The target was a type III secretion protein from Halomonadaceae, possibly a single domain of it.

Target sequence: MNAPDQDACELLHRLGHLHLKGGNPQRALVLLLLASKMFPEHPGLLHTLIDAFIATGQTQRALNAIDALARTQIAPAHLELLRSKALWADGDITSARGHFNRYLDQRGES

The site was a mostly helical surface mixing aromatic, aliphatic and charged side chains, and the binder was a nanobody.

Starting sequence: EVQLVESGGGVVQPGGSLRLSCAASGFTSSNPFSYWYRQAAGIERELIASILSDDDIRYVDSVKGRFTISRDNSENTMYLQMNSLRAEDTGLYYCARFNWFLYITSPVDEYWGQGTLVTVSS

Predicted structure:
Amino acid sequence: MNAPDQDACELLHRLGHLHLKGGNPQRALVLLLLASKMFPEHPGLLHTLIDAFIATGQTQRALNAIDALARTQIAPAHLELLRSKALWADGDITSARGHFNRYLDQRGES
Amino acid sequence: EVQLVESGGGVVQPGGSLRLSCAASGFTSSNPFSYWYRQAAGIERELIASILSDDDIRYVDSVKGRFTISRDNSENTMYLQMNSLRAEDTGLYYCARFNWFLYITSPVDEYWGQGTLVTVSS
Repeated sequence: MNAPDQDACELLHRLGHLHLKGGNPQRALVLLLLASKMFPEHPGLLHTLIDAFIATGQTQRALNAIDALARTQIAPAHLELLRSKALWADGDITSARGHFNRYLDQRGES
Repeated sequence: EVQLVESGGGVVQPGGSLRLSCAASGFTSSNPFSYWYRQAAGIERELIASILSDDDIRYVDSVKGRFTISRDNSENTMYLQMNSLRAEDTGLYYCARFNWFLYITSPVDEYWGQGTLVTVSS
């Protein structure tokens, strides 16, 4: 990816983040999906994209993106936290509590 | 603005009791996950109790049977009832809670109180 593509990706990521913060998750998702095609392995972008999938009710896509994030250097406890958030938003409260308990157990090990 | 404020700490003799409170404001989420940590001098913070639902309450072994976590029906205040206190329970007690719905884009939606000091001494 060349420098103009990196700048465009950064801009789309920033705009997507702002739309999420502003309560416009569908708009955010469009922008973040465009950014992810330009730089699909960027951990920060993946994280923002996961939040957009959660906010738009696309739980399986969020879980798949969390699995992709697991191939980076992110802490295992943080992955459990993200899984808990996705499942909570989906209404699977029992599974969300299970992942949150794993998060609490693992945060002291890193 | 999200805030957690602990209260109820103080000085107590061994075998005594204290009730800690954690008042929450600025949270918009229902059914938040809440928990207590403590920190003795020279030791890392230790998770001691959690309440993820009325049916999912957990304690570390060193406090089981002596401490009880609870919350009010409004879920704005969490409590830690500490009975049969021991010298090793001395430390700074923190409550913590998530604020998932205020920080959708945050990788960590965890908030901590300032801590309330518990001193158990003769």

At the start, the binder's three loops (CDR1, CDR2 and CDR3) and part of its framework covered a patch around target Lys85, Trp88, Arg97 and Phe100. Numbering is sequential along each chain, not by an antibody scheme. All structures and binding effects here were computed, and none was measured.

## Step 1: Tyr35

Binder Tyr35 in CDR1, which lay against target Phe100 and Leu104, was changed to His. This was predicted to diminish binding sharply. No reliable pose emerged, perhaps because the smaller, more polar ring covered that hydrophobic patch poorly.

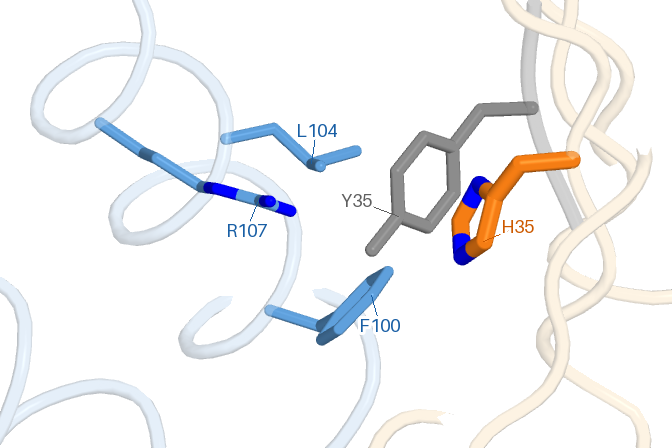
Tyr35 to His, with the old side chain gray, the new one orange, and target Phe100, Leu104 and Arg107 blue. Here and below, any dashes link polar atoms that lie close in one sampled model; the discussion ignores those that don't recur across predictions.

## Step 2: Pro107

Binder Pro107 in CDR3, which had no lasting target contact, became Asp. The edit was expected to enhance affinity and entered the baseline, the best design so far. Asp formed a salt bridge with target Lys21, likely putting an idle position to use.

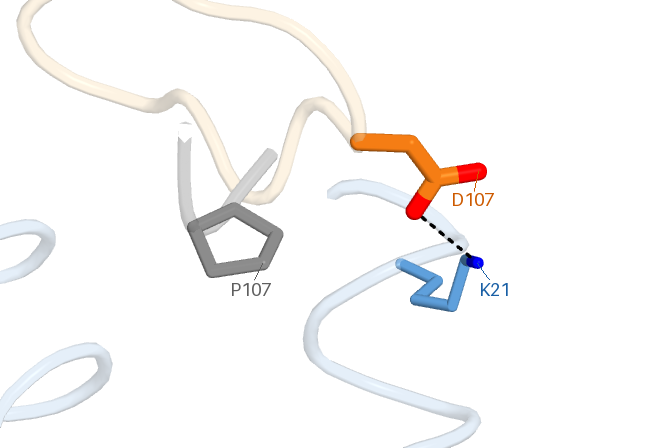
Pro107 to Asp, beside target Lys21.

## Step 3: Leu52, Trp100, Leu102

The binder edits were Leu52 to Gly in CDR2, with Trp100 to Phe and Leu102 to Gly in CDR3. Leu52 had touched target Arg97 and Phe100; Trp100 had met target Leu81, Ser84, Lys85, Trp88 and Phe100; Leu102 had grazed target Ala55. The variant was expected to be a weaker binder and was dropped. The pose shifted, and both new CDR3 residues made backbone hydrogen bonds to target Lys85. Gly52 held no contact, a plausible but unisolated cause.

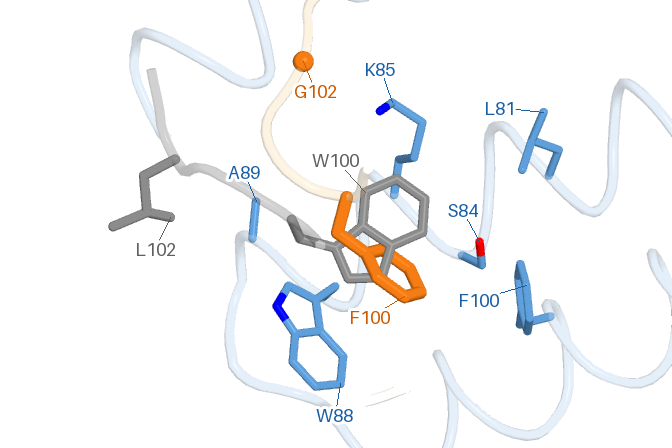
Trp100 to Phe and Leu102 to Gly, near target Lys85 and Trp88.

## Step 4: Trp100

Binder Trp100 to Phe was tried alone, at the same patch around target Trp88. It was predicted to boost binding and was kept. Phe retained only target Lys85 and Trp88, so the contacts did not explain the gain. The previous loss probably involved one or both glycines.

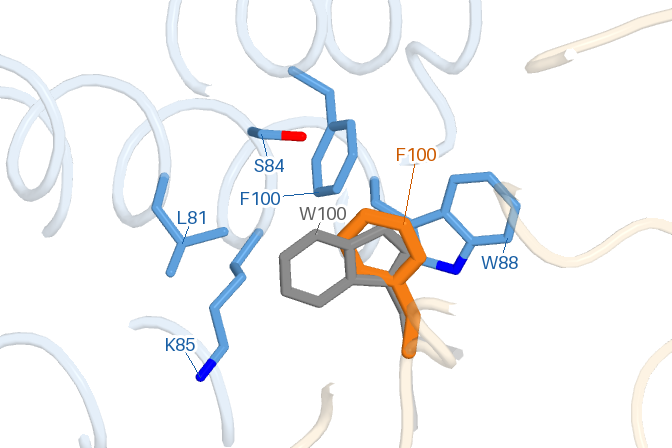
Trp100 to Phe, among target Leu81, Lys85, Trp88 and Phe100.

## Step 5: Tyr35

Ser replaced binder Tyr35, the ring covering target Phe100 and Leu104. This was expected to reduce affinity greatly, and Tyr stayed. The binder could not be placed with confidence, suggesting that the patch needed a large hydrophobic surface.

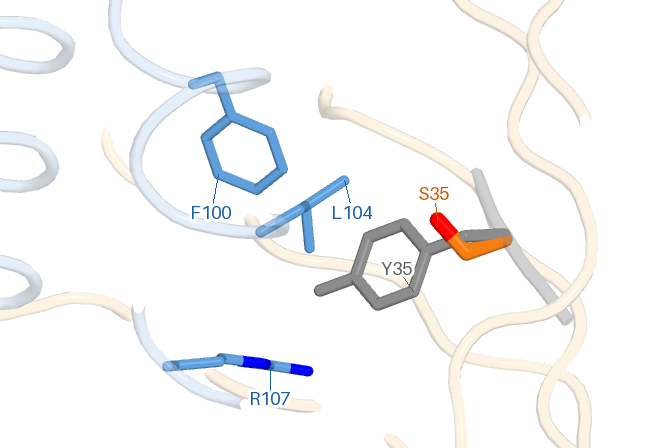
Tyr35 to Ser, near target Phe100, Leu104 and Arg107.

## Step 6: Tyr35, Ser50, Phe98

This step combined binder Tyr35 to Pro, Ser50 to Val (CDR2) and Phe98 to Val (CDR3). On the target, Tyr had covered Phe100 and Leu104, Ser had brushed Asn101 and Leu104, and Phe had met Leu81, Lys85 and Phe100. The result, expected to be a much weaker binder, was discarded. In a different pose, Pro35, Val50 and Val98 touched target Phe100, Trp88 and Leu81, respectively. Losing two rings may have undone the original fit.

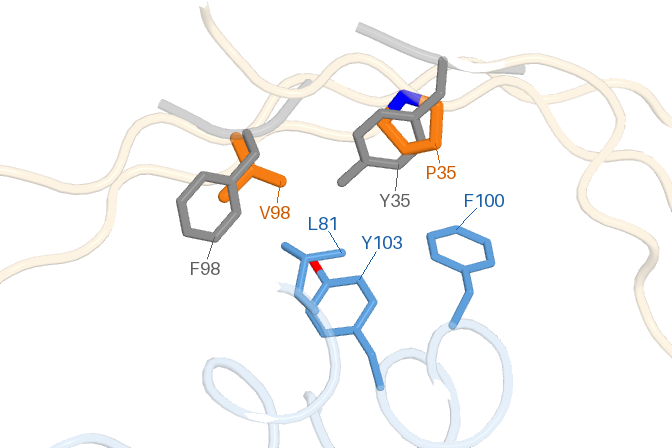
Phe98 to Val and Tyr35 to Pro, with target Leu81, Phe100 and Tyr103.

## Step 7: Arg58

Binder Arg58 in CDR2, resting against target Asn101, became Leu. The edit was predicted to diminish binding greatly and was not kept. Leu only skimmed target Arg97 and Asn101, and the pose shifted. In the binder's framework, Tyr37 lost its hydrogen bond to target Arg107 and Leu47 left target Leu104, so the long, polar Arg may have steadied the orientation.

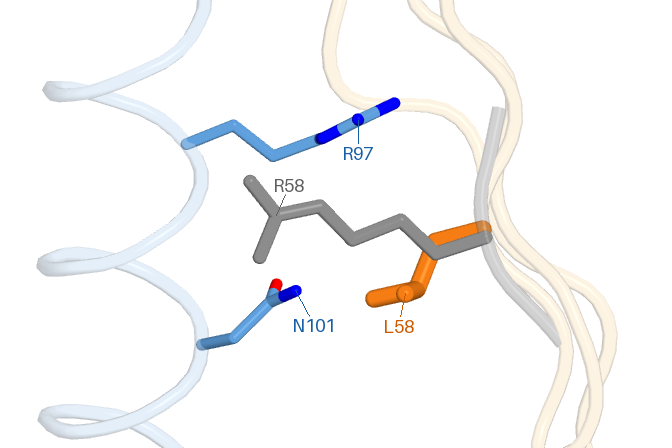
Arg58 to Leu, beside target Arg97 and Asn101.

## Step 8: Asp56

Binder Asp56 in CDR2, salt-bridged to target Arg97 and hydrogen-bonded to target Asn101, was lengthened to Glu. This was expected to reduce affinity, so Asp stayed. Glu kept the hydrogen bond but lost the bridge, suggesting that the charge needed precise placement.

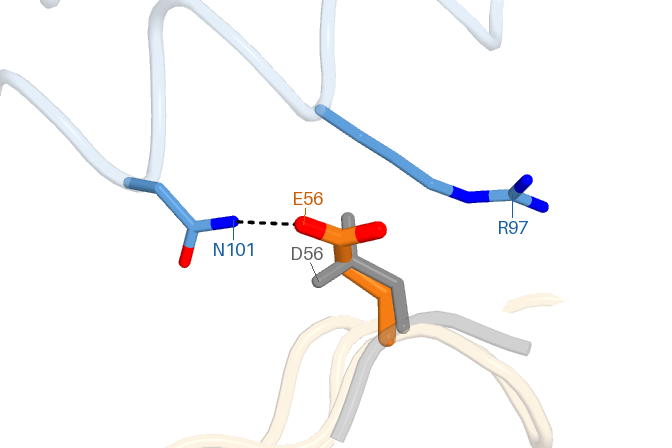
Asp56 to Glu, beside target Arg97 and Asn101.

## Step 9: Tyr103

Binder Tyr103 in CDR3, in slight contact with target Asp51, became Leu. Predicted binding was about unchanged, and the baseline stood. Leu found no regular partner, and the ring had apparently contributed little.

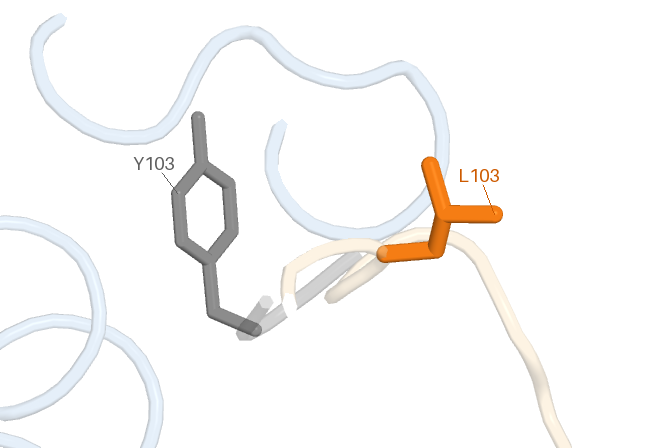
Tyr103 to Leu, with no target residue close enough to draw.

## Step 10: Ser50

Asp replaced binder Ser50, which had lightly touched target Asn101 and Leu104. The variant was expected to be a far weaker binder and was set aside. Asp gained a salt bridge to target Arg97 and a hydrogen bond to target Asn101, but the pose moved. Binder Tyr35 left target Phe100 and the same framework contacts broke as in step 7, probably outweighing the new bonds.

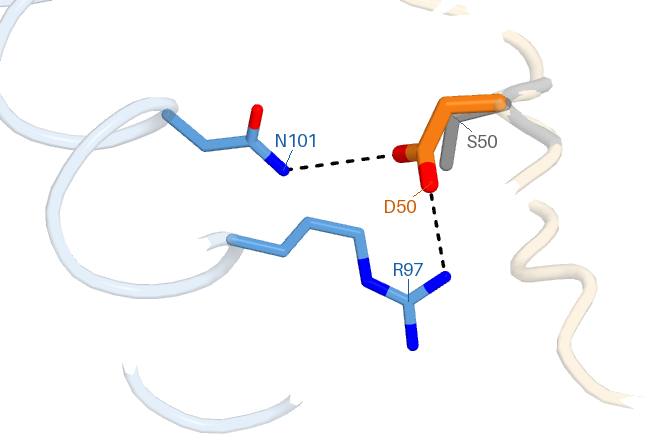
Ser50 to Asp, near target Arg97 and Asn101.

## Step 11: Ile104

Binder Ile104 in CDR3, which grazed target Leu20 and Lys21, was changed to Glu. The edit was predicted to diminish binding severely and was dropped. No dependable pose remained. The sparse contacts offered little explanation, though a charge may have been costly near the target's leucine.

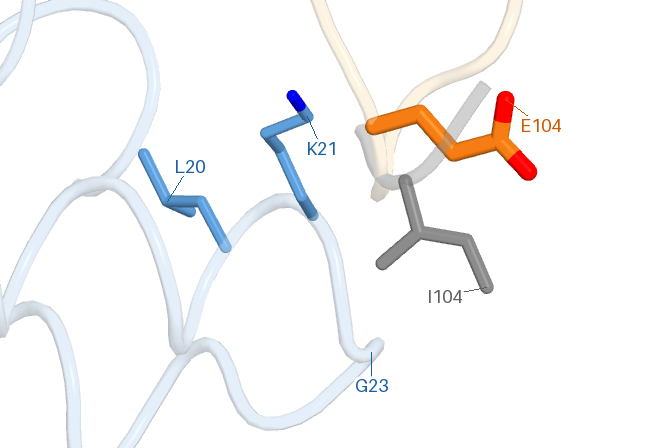
Ile104 to Glu, near target Leu20, Lys21 and Gly23.

## Step 12: Tyr103

Binder Tyr103, just within reach of target Asp51, became Phe. Affinity was expected to stay about level, and the baseline was retained. Phe merely brushed target Lys21, and the hydroxyl seemed dispensable.

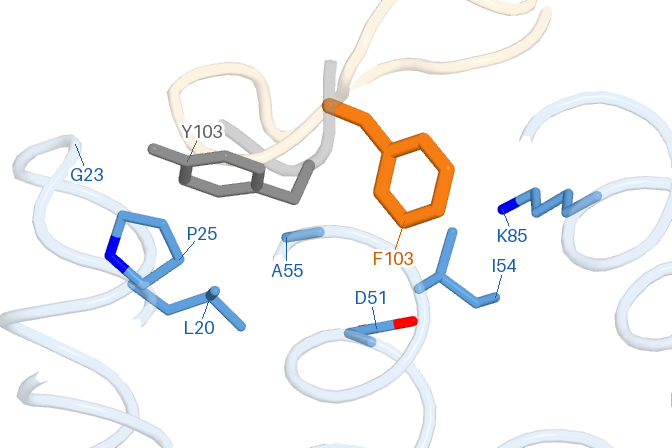
Tyr103 to Phe, with target Leu20, Asp51 and Lys85.

## Step 13: Phe33, Ser50, Phe100

The binder received Phe33 to Ser (CDR1), Ser50 to Thr and Phe100 to Tyr. On the target, the first had contacted Trp88, Arg97 and Phe100, the second had skimmed Asn101 and Leu104, and the third had met Lys85 and Trp88. Together the edits were expected to reduce affinity sharply, and none was kept. No pose was convincing. Removing the well-connected Phe33 ring was a plausible cause, but the effects could not be separated.

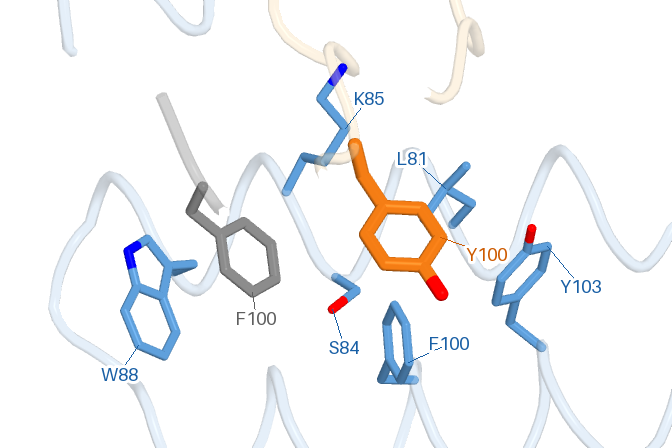
Binder Phe100 to Tyr, near target Lys85, Trp88 and Phe100.

## Step 14: Asp56

Binder Asp56, the partner of target Arg97 and Asn101, was changed to Tyr. This was predicted to diminish binding greatly, so Asp remained. In a shifted pose, Tyr leaned on target Ile93 instead. Losing both polar links may explain why it cost more than Glu.

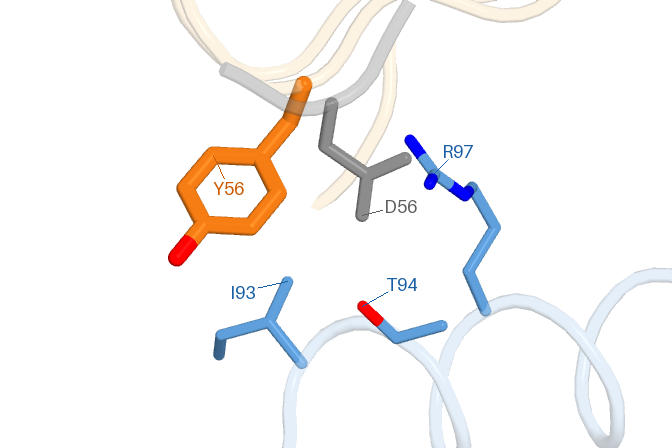
Asp56 to Tyr, near target Ile93, Thr94 and Arg97.

## Step 15: Leu52

Gln replaced binder Leu52, which had nestled against target Arg97, Phe100 and Asn101. Expected to be a much weaker binder, the variant was discarded. Gln held only Arg97, by packing and a backbone hydrogen bond, while binder Ser53 and Asp56 lost their grip on that arginine. Leu probably supplied a hydrophobic surface that organized this cluster.

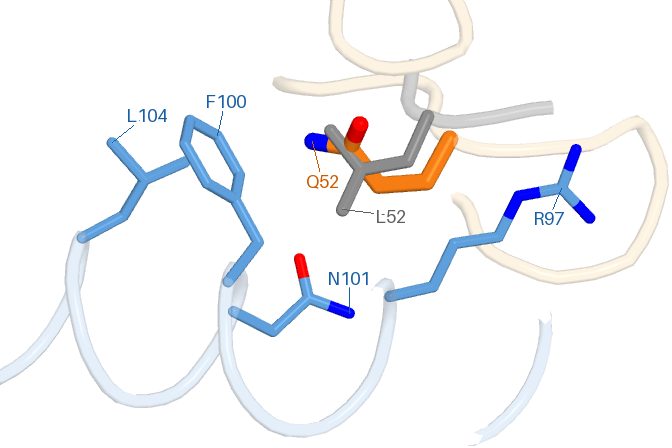
Leu52 to Gln, among target Arg97, Phe100, Asn101 and Leu104.

## Step 16: Phe101, Leu102, Tyr103

The binder's CDR3 took Phe101 to Gly, Leu102 to Gly and Tyr103 to Phe. The first two had lacked stable contacts, and the third had grazed target Asp51. The combination was predicted to boost binding and became the baseline. Gly101 stayed free, the Gly102 backbone hydrogen-bonded to target Lys85, and Phe103 settled against target Leu20 and Asp51. Binder Ile104 also reached target His47 and Ile50. Since Phe103 alone had been neutral, the flexible glycines may have let the loop sit closer.

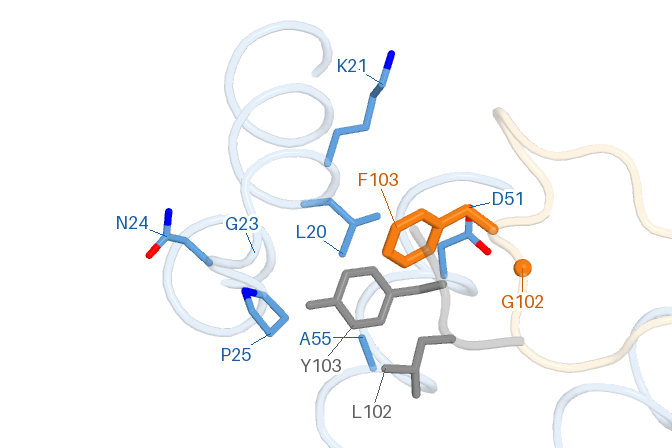
Tyr103 to Phe and Leu102 to Gly, near target Leu20, Asp51 and Ala55.

## Step 17: Phe100

Binder Phe100, lying against target Ser84, Lys85 and Trp88, became Leu. Predicted binding hardly moved, and Phe was retained. Leu kept those partners, reached target Phe100 and made a backbone hydrogen bond to target Lys85, so an aromatic ring seemed unnecessary here.

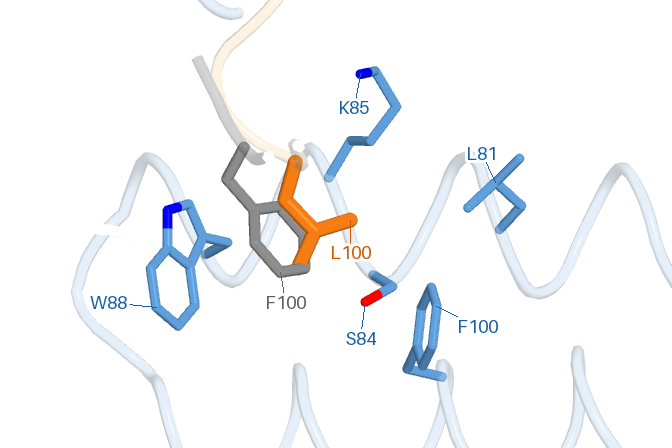
Binder Phe100 to Leu, among target Ser84, Lys85, Trp88 and Phe100.

## Final design

The best design came from step 16 and was expected to be a far stronger binder than the start. It carried Trp100 to Phe, Phe101 to Gly, Leu102 to Gly, Tyr103 to Phe and Pro107 to Asp.

Final sequence: EVQLVESGGGVVQPGGSLRLSCAASGFTSSNPFSYWYRQAAGIERELIASILSDDDIRYVDSVKGRFTISRDNSENTMYLQMNSLRAEDTGLYYCARFNFGGFITSDVDEYWGQGTLVTVSS

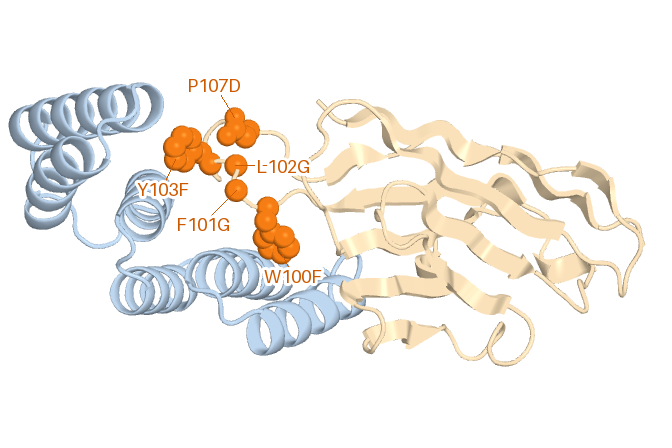
The final complex, with the target pale blue, the binder pale orange and side chains differing from the start as orange spheres.

The predictions favored a hydrophobic core over target Trp88, Phe100 and Leu104, built from binder Phe33, Tyr35, Leu47, Leu52 and Phe98, with Phe or Leu at binder position 100. Around it, they favored acids facing basic residues: binder Asp56, Asp107, Asp109 and Glu110 paired with target Arg97, Lys21, Lys85 and Arg107, respectively, though the last two pairs were never varied. They also favored keeping binder Arg58 and Ser50, and taking Gly101, Gly102 and Phe103 as a set. In that loop, binder Ile104 lay against target Ile50 and Leu82, and binder Thr105 hydrogen-bonded to target His17 and Asp51.

On the binder, the predictions argued against shrinking Tyr35, making Leu52 polar, enlarging Asp56, or placing an acid at position 50 or 104. A new salt bridge appeared worthwhile only when the hydrophobic core stayed seated.